Scientist: The target is an SH3 domain-containing protein from Streptomyces: MLGATVLTLGTILAATPVAGATDTVARDGRPAVENRGDFAVERSFTTWATNVNVRHNNADYARCNNSPSVANCPNVRGKVNPGESFEAWCQKRGSQTVGGNPYWVYIIRPNFSGWMASYYVDYPDHVLPDTPFC

The starting binder is a nanobody: QLQLVESGGGLVQAGGSMRLSCAASRNIFSDIMGWHRQAPGKQRELVAKIIDDLTNYADSVKGRFTISRDNTKNTVYLQMNSLKVEDTAVYYCAAYSIRTRKDYWGQGTQVTVSS

In silico complex, binder last:
């Protein structure tokens, strides 16, 4: 087939962000889908809040993954702000409710990934669309 | 750069089990790792992917296949149980570096399931 940086029929990036071929497509204007190929997730989101922590537990992945919360996911891997889109990998109920929302979402940014309270996702419902449960 | 080398493929009877291994030439802590497969005459398809020990599977393999990783050995595994003839394909290990936004692919290992 096409190997690394393989040329295929489909590729590129992005829906809710700027239209210009940016869904699976780059936020900087270049196609992001091609770089992620078959690993791409289908949906991107943004946040309404500033400095939202993205967390994991670097010493105990399972504790965090099994039941997301600040206590179980003490390591801050990065922060997201409005205008900084992120991809949702999966979601689940955590052991901590934030803003009345018991769900947490595992998110991916270009330089880090981890769990974020779904309350901070710019979406009106607790359960995010197009995001599988894990 | 990242090199990926698959092993463990071969011939297996339907209903049997097989484990594939993918050795990476560096740590894979911050990578999305995955297995893809391509049967003759078909497009390559994602089988399973993993990041931070969180897993996603293609519907066709859920409950039968398990992806896992061992970061101390820089290795990703695919445990395949209850194999079916339609699982026959070349299986490719793949990585996506979140940091550099680059894909890496192994050369593939053949899995043949006989009835």
């Amino acid at each position: 087939m096409l190997g690394a940086t393989v040329l295929t029929l489909g590729t590129i990036l992005a829906a809710t962000p700027v239209a210009g071929a940016t869904d699976t497509v780059a936020r900087d204007g270049r196609p992001a889908v091609e770089n992620r190929g078959d690993f791409a997730v289908e949906r991107s989101f943004t946040t309404w809040a500033t400095n939202v922590n993205v967390r994991h537990n670097n010493a105990d992945y399972a504790r965090c993954n099994n039941s997301p919360s600040v206590a179980n996911c003490p390591n801050v891997r990065g922060k997201v702000n409005p205008g900084e889109s992120f991809e949702a990998w999966c979601q689940k109920r955590g052991s901590q409710t934030v803003g009345g929302n018991p769900y947490w979402v595992y998110i991916i940014r270009p330089n880090f990934s981890g769990w974020m309270a779904s309350y901070y996702v710019d979406y009106p419902d607790h359960v995010l669309p197009d995001t599988p449960f894990c | 750069q990242l090199q990926l080398v698959e092993s463990g493929g071969g011939l297996v009877q339907a209903g049997g089990s097989m484990r594939l291994s993918c050795a990476a030439s560096r740590n894979i802590f911050s990578d999305i790792m995955g297995w893809h497969r391509q049967a003759p005459g078909k497009q390559r398809e994602l089988v399973a992917k993993i990041i931070d020990d969180l897993t996603n599977y293609a519907d066709s393999v859920k409950g039968r296949f398990t992806i896992s990783r061992d970061n101390t050995k820089n290795t990703v595994y695919l445990q395949m149980n209850s194999l079916k003839v339609e699982d026959t394909a070349v299986y490719y290990c793949a990585a996506y570096s979140i940091r550099t936004r680059k894909d890496y692919w192994g050369q593939g290992t053949q899995v043949t399931v006989s009835s």

Where do they meet?

Colleague: Numbering sequentially along each chain, rather than by an antibody scheme, the binder's CDR2 covers the target's aromatic W89, Y106 and W115 and reaches its polar N65 and R77. Binder framework, CDR1 and CDR3 residues gather around target F39, and CDR3 also meets target I108 and P110. Every structure and binding verdict here comes from computation, not experiment.

Scientist: Which binds more strongly, D103→S or the starting design?

Colleague: Neither; they are predicted to be equivalent. In CDR3, D103 only grazes target R36, G37 and F39, and serine makes no lasting contact, so there seems little to lose. The start remains the running best.

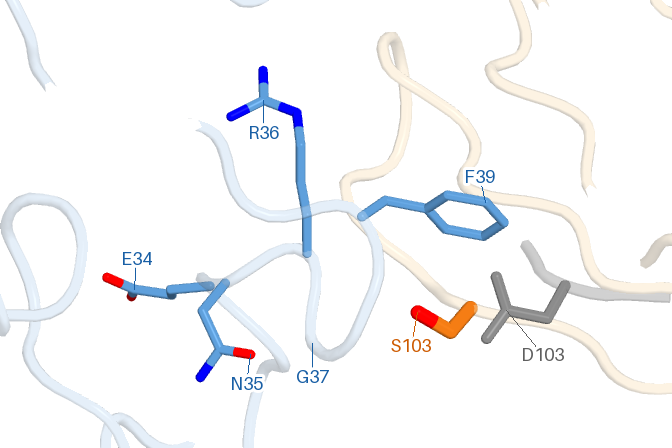
D103→S near target R36, G37 and F39, with the old side chain gray, the new orange and target residues blue. These views use one predicted model apiece and draw its polar contacts as dashes; a bond that most other predictions lack is treated as absent in the text.

Scientist: With D53→G, L54→I and K102→P together, does the binder become less sticky?

Colleague: Yes, it is predicted to be less sticky. In CDR2, glycine gives up D53's packing against target Y61, while isoleucine keeps leucine's partners. CDR3 position 102 has no stable contact either way. The binder shifts, and its I32 and H36 leave target F39, but no single replacement can be blamed.

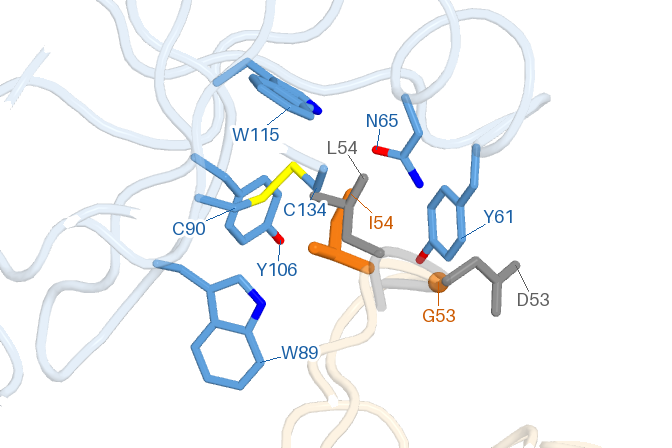
L54→I and D53→G near target Y61, N65 and W89.

Scientist: Does I98→W help or harm binding?

Colleague: It harms predicted binding greatly. CDR3's I98 rests against target I108 and P110, and tryptophan adds E87 and R109. However, the binder moves and its D52 loses a salt bridge to target R77, suggesting that the bulky ring fits at CDR2's expense.

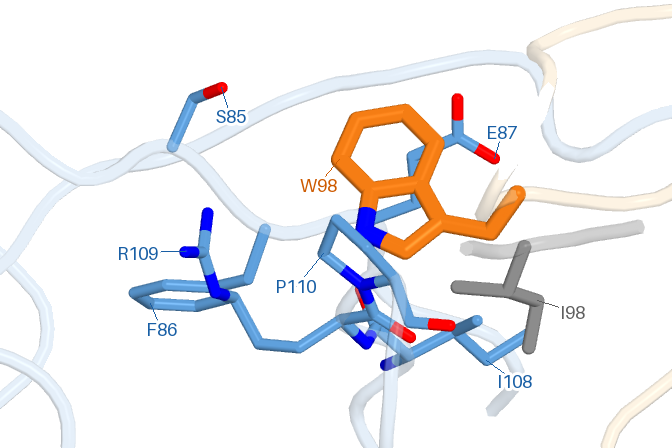
I98→W near target E87, I108 and P110, with the old binder overlaid on the new pose.

Scientist: Where does D52→R stand against the running best?

Colleague: Far behind in predicted binding. CDR2's D52 lies against target H56, Y61 and Y106, hydrogen-bonds to Y106 and, through its backbone, N65, and pairs with R77. The variant cannot be placed reliably, so its contacts are unknown, but arginine would plausibly repel target R77.

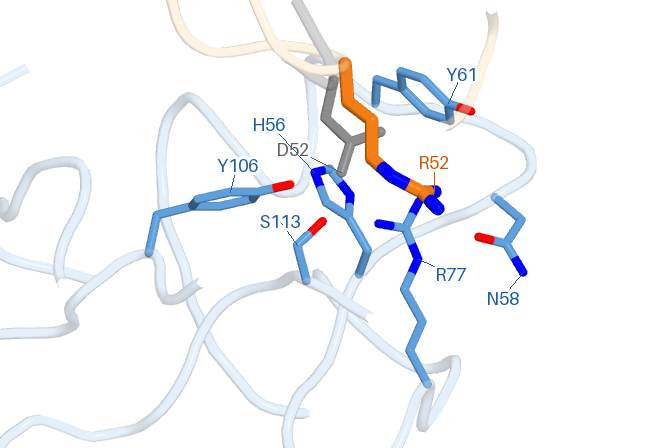
D52→R overlaid on the earlier pose, near target Y61, R77 and Y106.

Scientist: Would one anticipate weaker binding from I50→L, D52→P and R99→N?

Colleague: Yes, much weaker binding is expected. CDR2 position 50 still only brushes target W89, and CDR3's N99 settles against target P110. Proline loses all of D52's contacts, although binder D53 picks up target N65 and Y106 in a shifted pose. Losing D52 is the likeliest cause, though it isn't isolated.

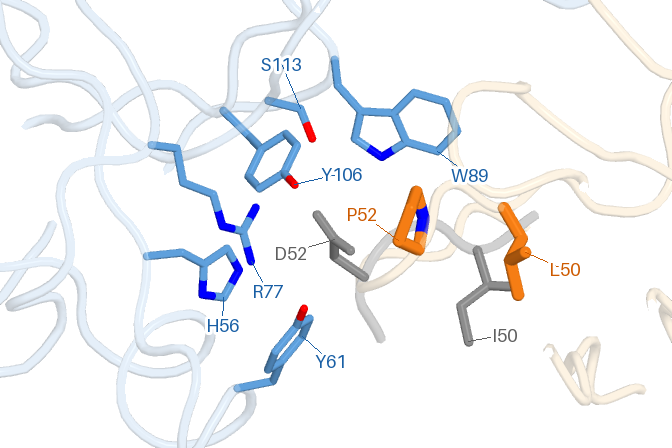
D52→P and I50→L near target R77, W89 and Y106.

Scientist: What's the verdict on L54→I alone?

Colleague: Unfavourable, with weaker predicted binding. Leucine nestles among target N65, W89, Y106 and W115. Isoleucine trades W89 for target C134, and binder N56 also leaves W89. Branching nearer the backbone may suit this pocket less well.

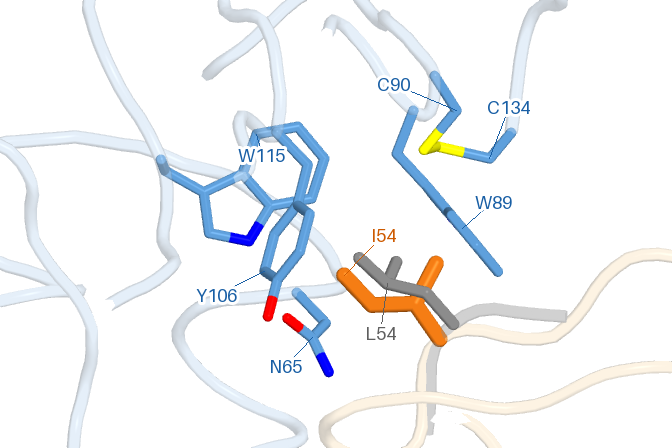
L54→I near target W89, Y106, W115 and C134.

Scientist: Which binds more strongly, I98→R or the running best?

Colleague: The running best, by prediction. Arginine keeps target I108, loses P110, and hydrogen-bonds to S113 and the backbone of R109. The binder shifts and gains contacts elsewhere, so the contacts don't readily explain the decline.

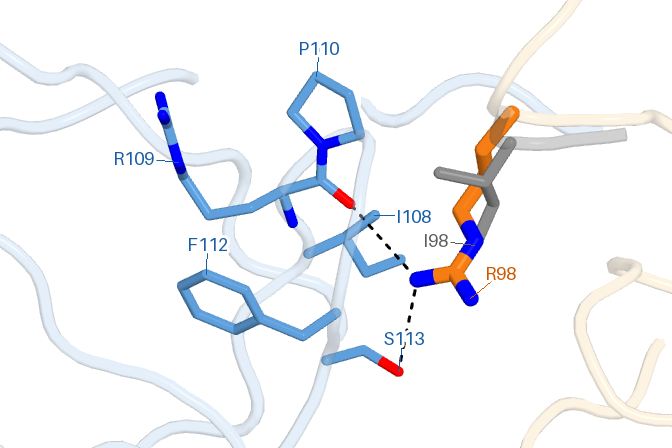
I98→R near target I108, R109 and S113, with the old binder overlaid on the new pose.

Scientist: Does L54→S make the binder less sticky?

Colleague: Yes, far less sticky in the model. Serine hydrogen-bonds to target W89 but gives up all of leucine's packing, and the pose changes. One polar bond probably cannot make up for an emptied aromatic pocket.

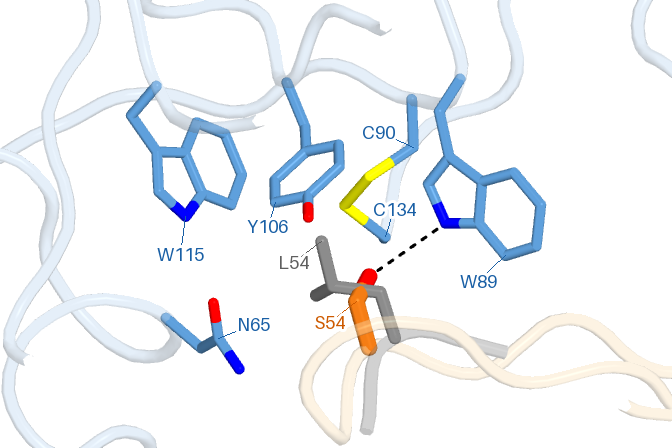
L54→S near target W89, Y106 and W115.

Scientist: Does I32→A help or harm?

Colleague: Neither, really, as computed. At this CDR1 position, alanine still touches target F39 and W89. The binder resettles, gaining some contacts and losing others, so isoleucine's extra bulk appears dispensable. The running best is unchanged.

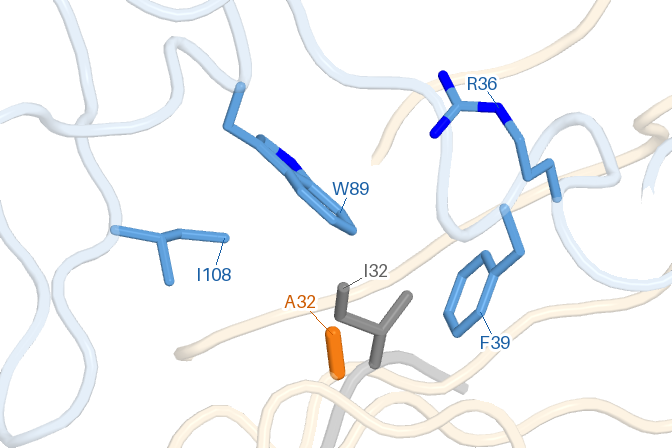
I32→A near target F39 and W89.

Scientist: Where does the variant with Y96→L, I98→K and D103→E stand?

Colleague: Ahead in predicted binding, so all three CDR3 replacements carry forward. L96 keeps target F39 but drops R36. K98 keeps target I108 and exchanges P110 for a hydrogen bond to S113. E103, longer than aspartate, bonds to the backbone of target D38. As the pose shifts, binder R101 pairs with target E87, and binder D52 bonds to target S113. The credit belongs to the set.

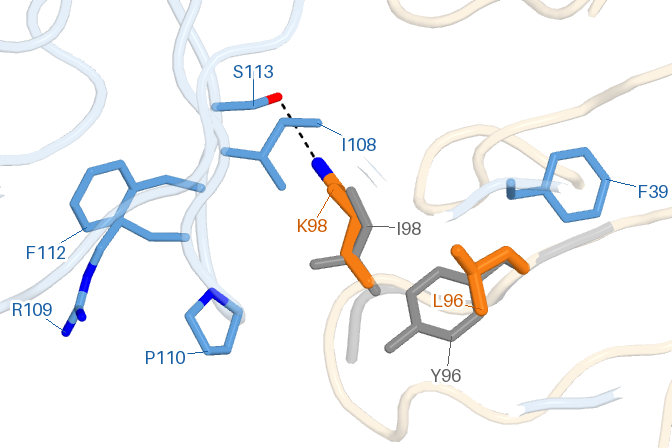
I98→K and Y96→L near target F39, I108 and S113, with the old binder overlaid on the new pose.

Scientist: Would one anticipate I51→L binding less well than this new running best?

Colleague: No, better binding is expected, and it is kept. Both CDR2 side chains lie against target W89, Y106 and I108. Leucine may fit that hydrophobic surface better, but the contacts don't explain the gain; elsewhere, some packing is even lost.

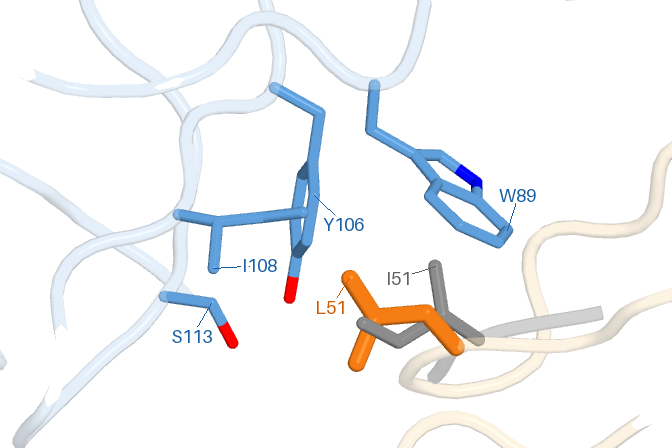
I51→L near target W89, Y106 and I108.

Scientist: What's the verdict on L54→I in this background?

Colleague: Unfavourable again, with weaker modelled binding. This time isoleucine retains target N65, W89, Y106 and W115 and adds C134. That points to side-chain shape, rather than simply losing W89, as the problem.

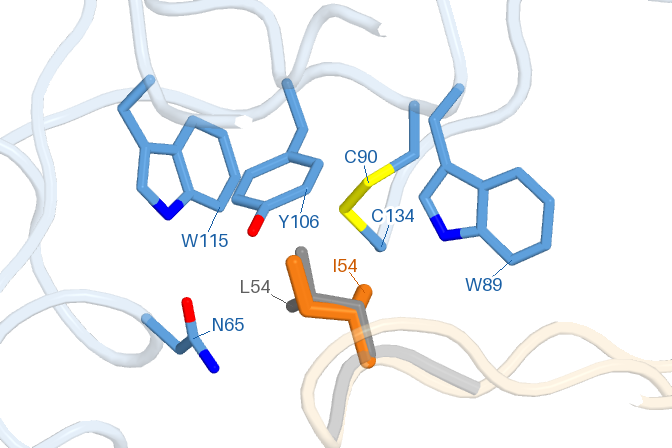
L54→I near target N65, W89, W115 and C134.

Scientist: How does S30→L rank against the running best?

Colleague: The running best is predicted to bind far more strongly. Neither CDR1 side chain holds a target contact. Yet binder R44 loses its salt bridge to target D38, and binder D52 loses its bond to target N65 and packing against Y106. The effect seems indirect, perhaps through loop shape.

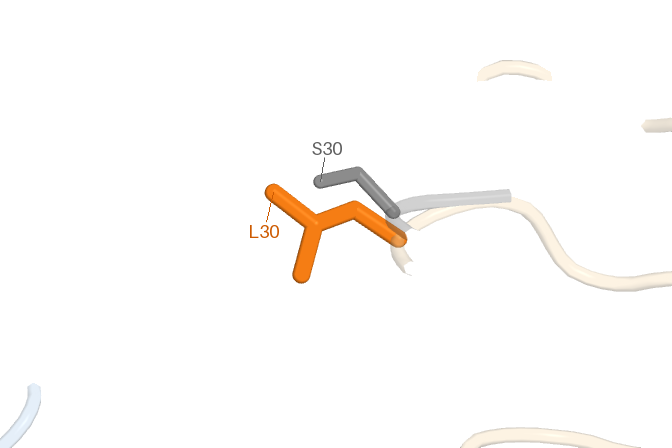
S30→L with no target residue nearby, the old binder overlaid on the new pose.

Scientist: With K49→M, D52→H and R99→L, does the binder become less sticky?

Colleague: Yes, much less, by prediction. In CDR2, methionine keeps target W89 and gains F39 but loses a salt bridge to E42. Histidine retains only target Y61, forfeiting R77 and the hydrogen bonds. L99 loses arginine's bond to target N111, and the binder shifts. Any of these polar losses could contribute.

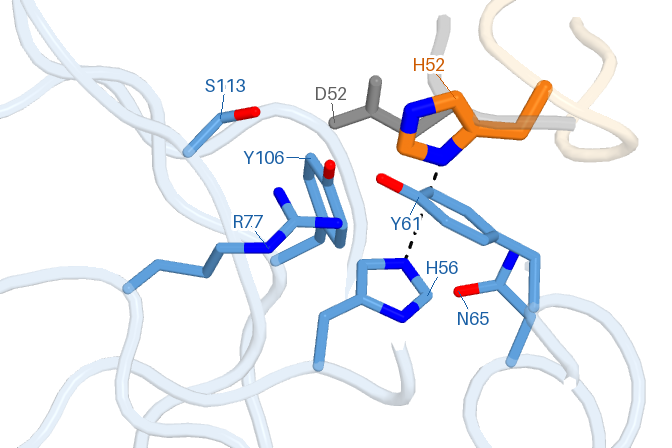
D52→H near target Y61, R77, Y106 and S113.

Scientist: Does N56→L help or harm?

Colleague: It helps predicted binding and joins the running best. CDR2's asparagine only skims target W89 and P132, whereas leucine presses against both, plausibly a better match for their nonpolar rings. Binder L96 also gains target A40, although salt bridges to target D38 and E42 disappear.

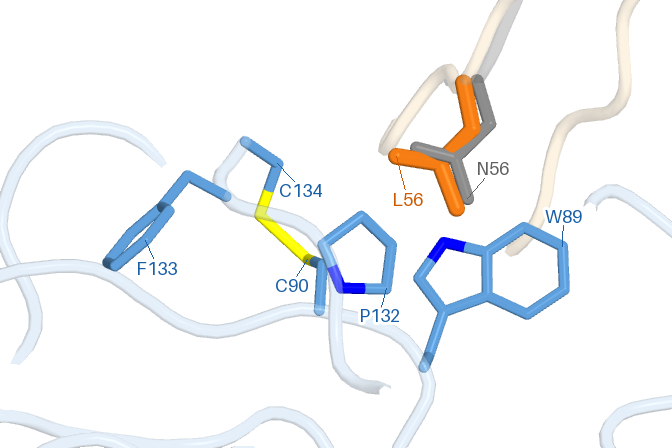
N56→L near target W89 and P132.

Scientist: Where does L56→E stand?

Colleague: Far behind, as modelled. Glutamate keeps target W89 but loses P132. The binder moves, loosening its D52 from target Y61, N65 and Y106. A charge probably sits poorly on the nonpolar patch that leucine covers.

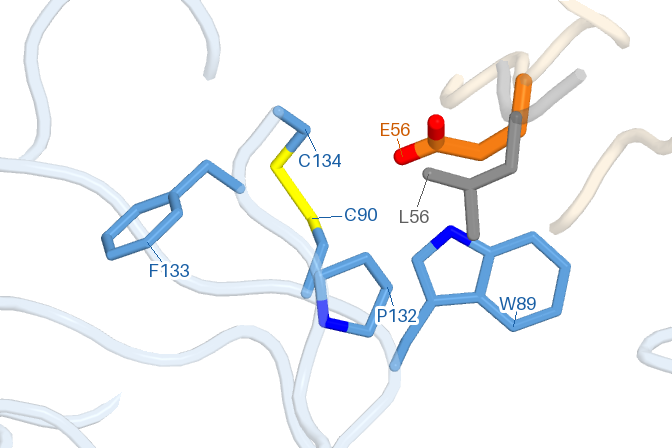
L56→E near target W89 and P132.

Scientist: Would one anticipate weaker binding from T55→P?

Colleague: No, comparable binding is expected, and threonine stays. This CDR2 residue hardly reaches target C134, and proline has no persistent contact. Binder D52 loses its salt bridge to target R77, so that bridge alone may not account for D52's importance.

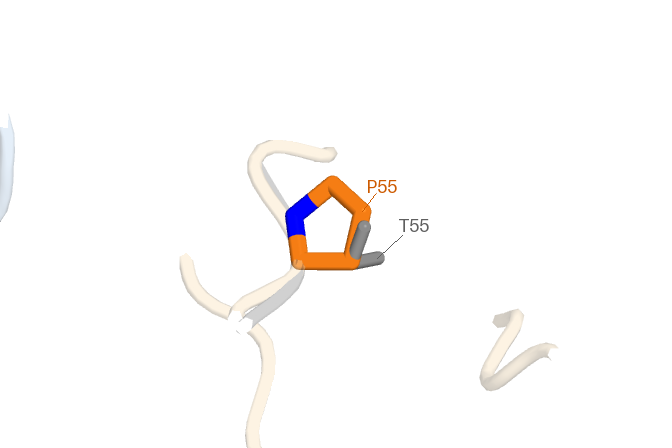
T55→P, with no target residue close enough to draw.

Scientist: What's the verdict on L54→H, L96→F and R99→L?

Colleague: Very unfavourable, with much weaker predicted binding. Histidine keeps leucine's packing partners and bonds to target N65, but the backbone bond to W89 goes. F96 keeps target F39 and A40, and L99 leans on target P110. Meanwhile binder D52 loses target Y61, N65 and R77. Histidine may disturb that neighbouring network, but its effect isn't isolated.

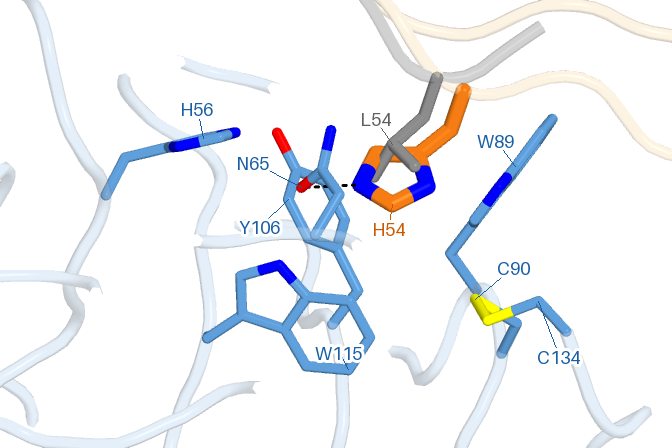
L54→H near target N65, W89, Y106 and W115.

Scientist: Which design is best overall?

Colleague: The one carrying I51→L, N56→L, Y96→L, I98→K and D103→E. It has a confidently modelled interface and is predicted to bind far better than the start: QLQLVESGGGLVQAGGSMRLSCAASRNIFSDIMGWHRQAPGKQRELVAKILDDLTLYADSVKGRFTISRDNTKNTVYLQMNSLKVEDTAVYYCAALSKRTRKEYWGQGTQVTVSS

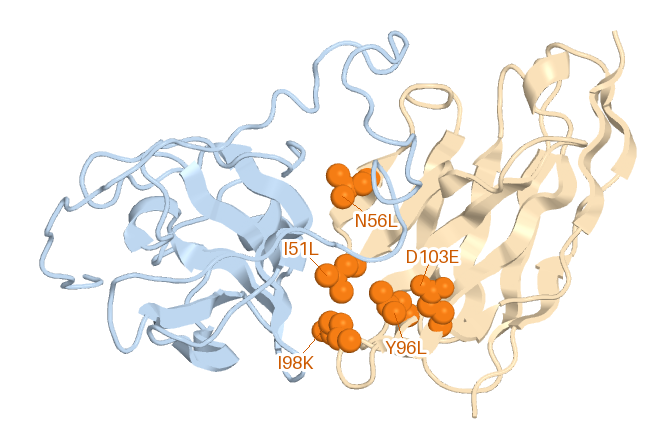
The final complex, with the target pale blue, the binder pale orange and the replaced side chains as orange spheres.

Scientist: So what does this target want from a binder?

Colleague: The predictions favour leucines at binder positions 51, 54 and 56, covering the hydrophobic surface around target W89, and aspartate at 52, linking target N65, R77, Y106 and S113. In CDR3 they favour L96, K98 and E103 as a set, with leucine against target F39, lysine reaching target S113, and binder R101 paired with target E87.

Binder positions 32, 55 and 103 tolerate the single replacements tried. The predictions argue against giving up aspartate at 52, isoleucine or polar residues at 54, glutamate at 56, tryptophan or arginine at 98, and leucine at 30. Added contacts alone don't ensure better predicted binding, especially when they come at the expense of CDR2's fit.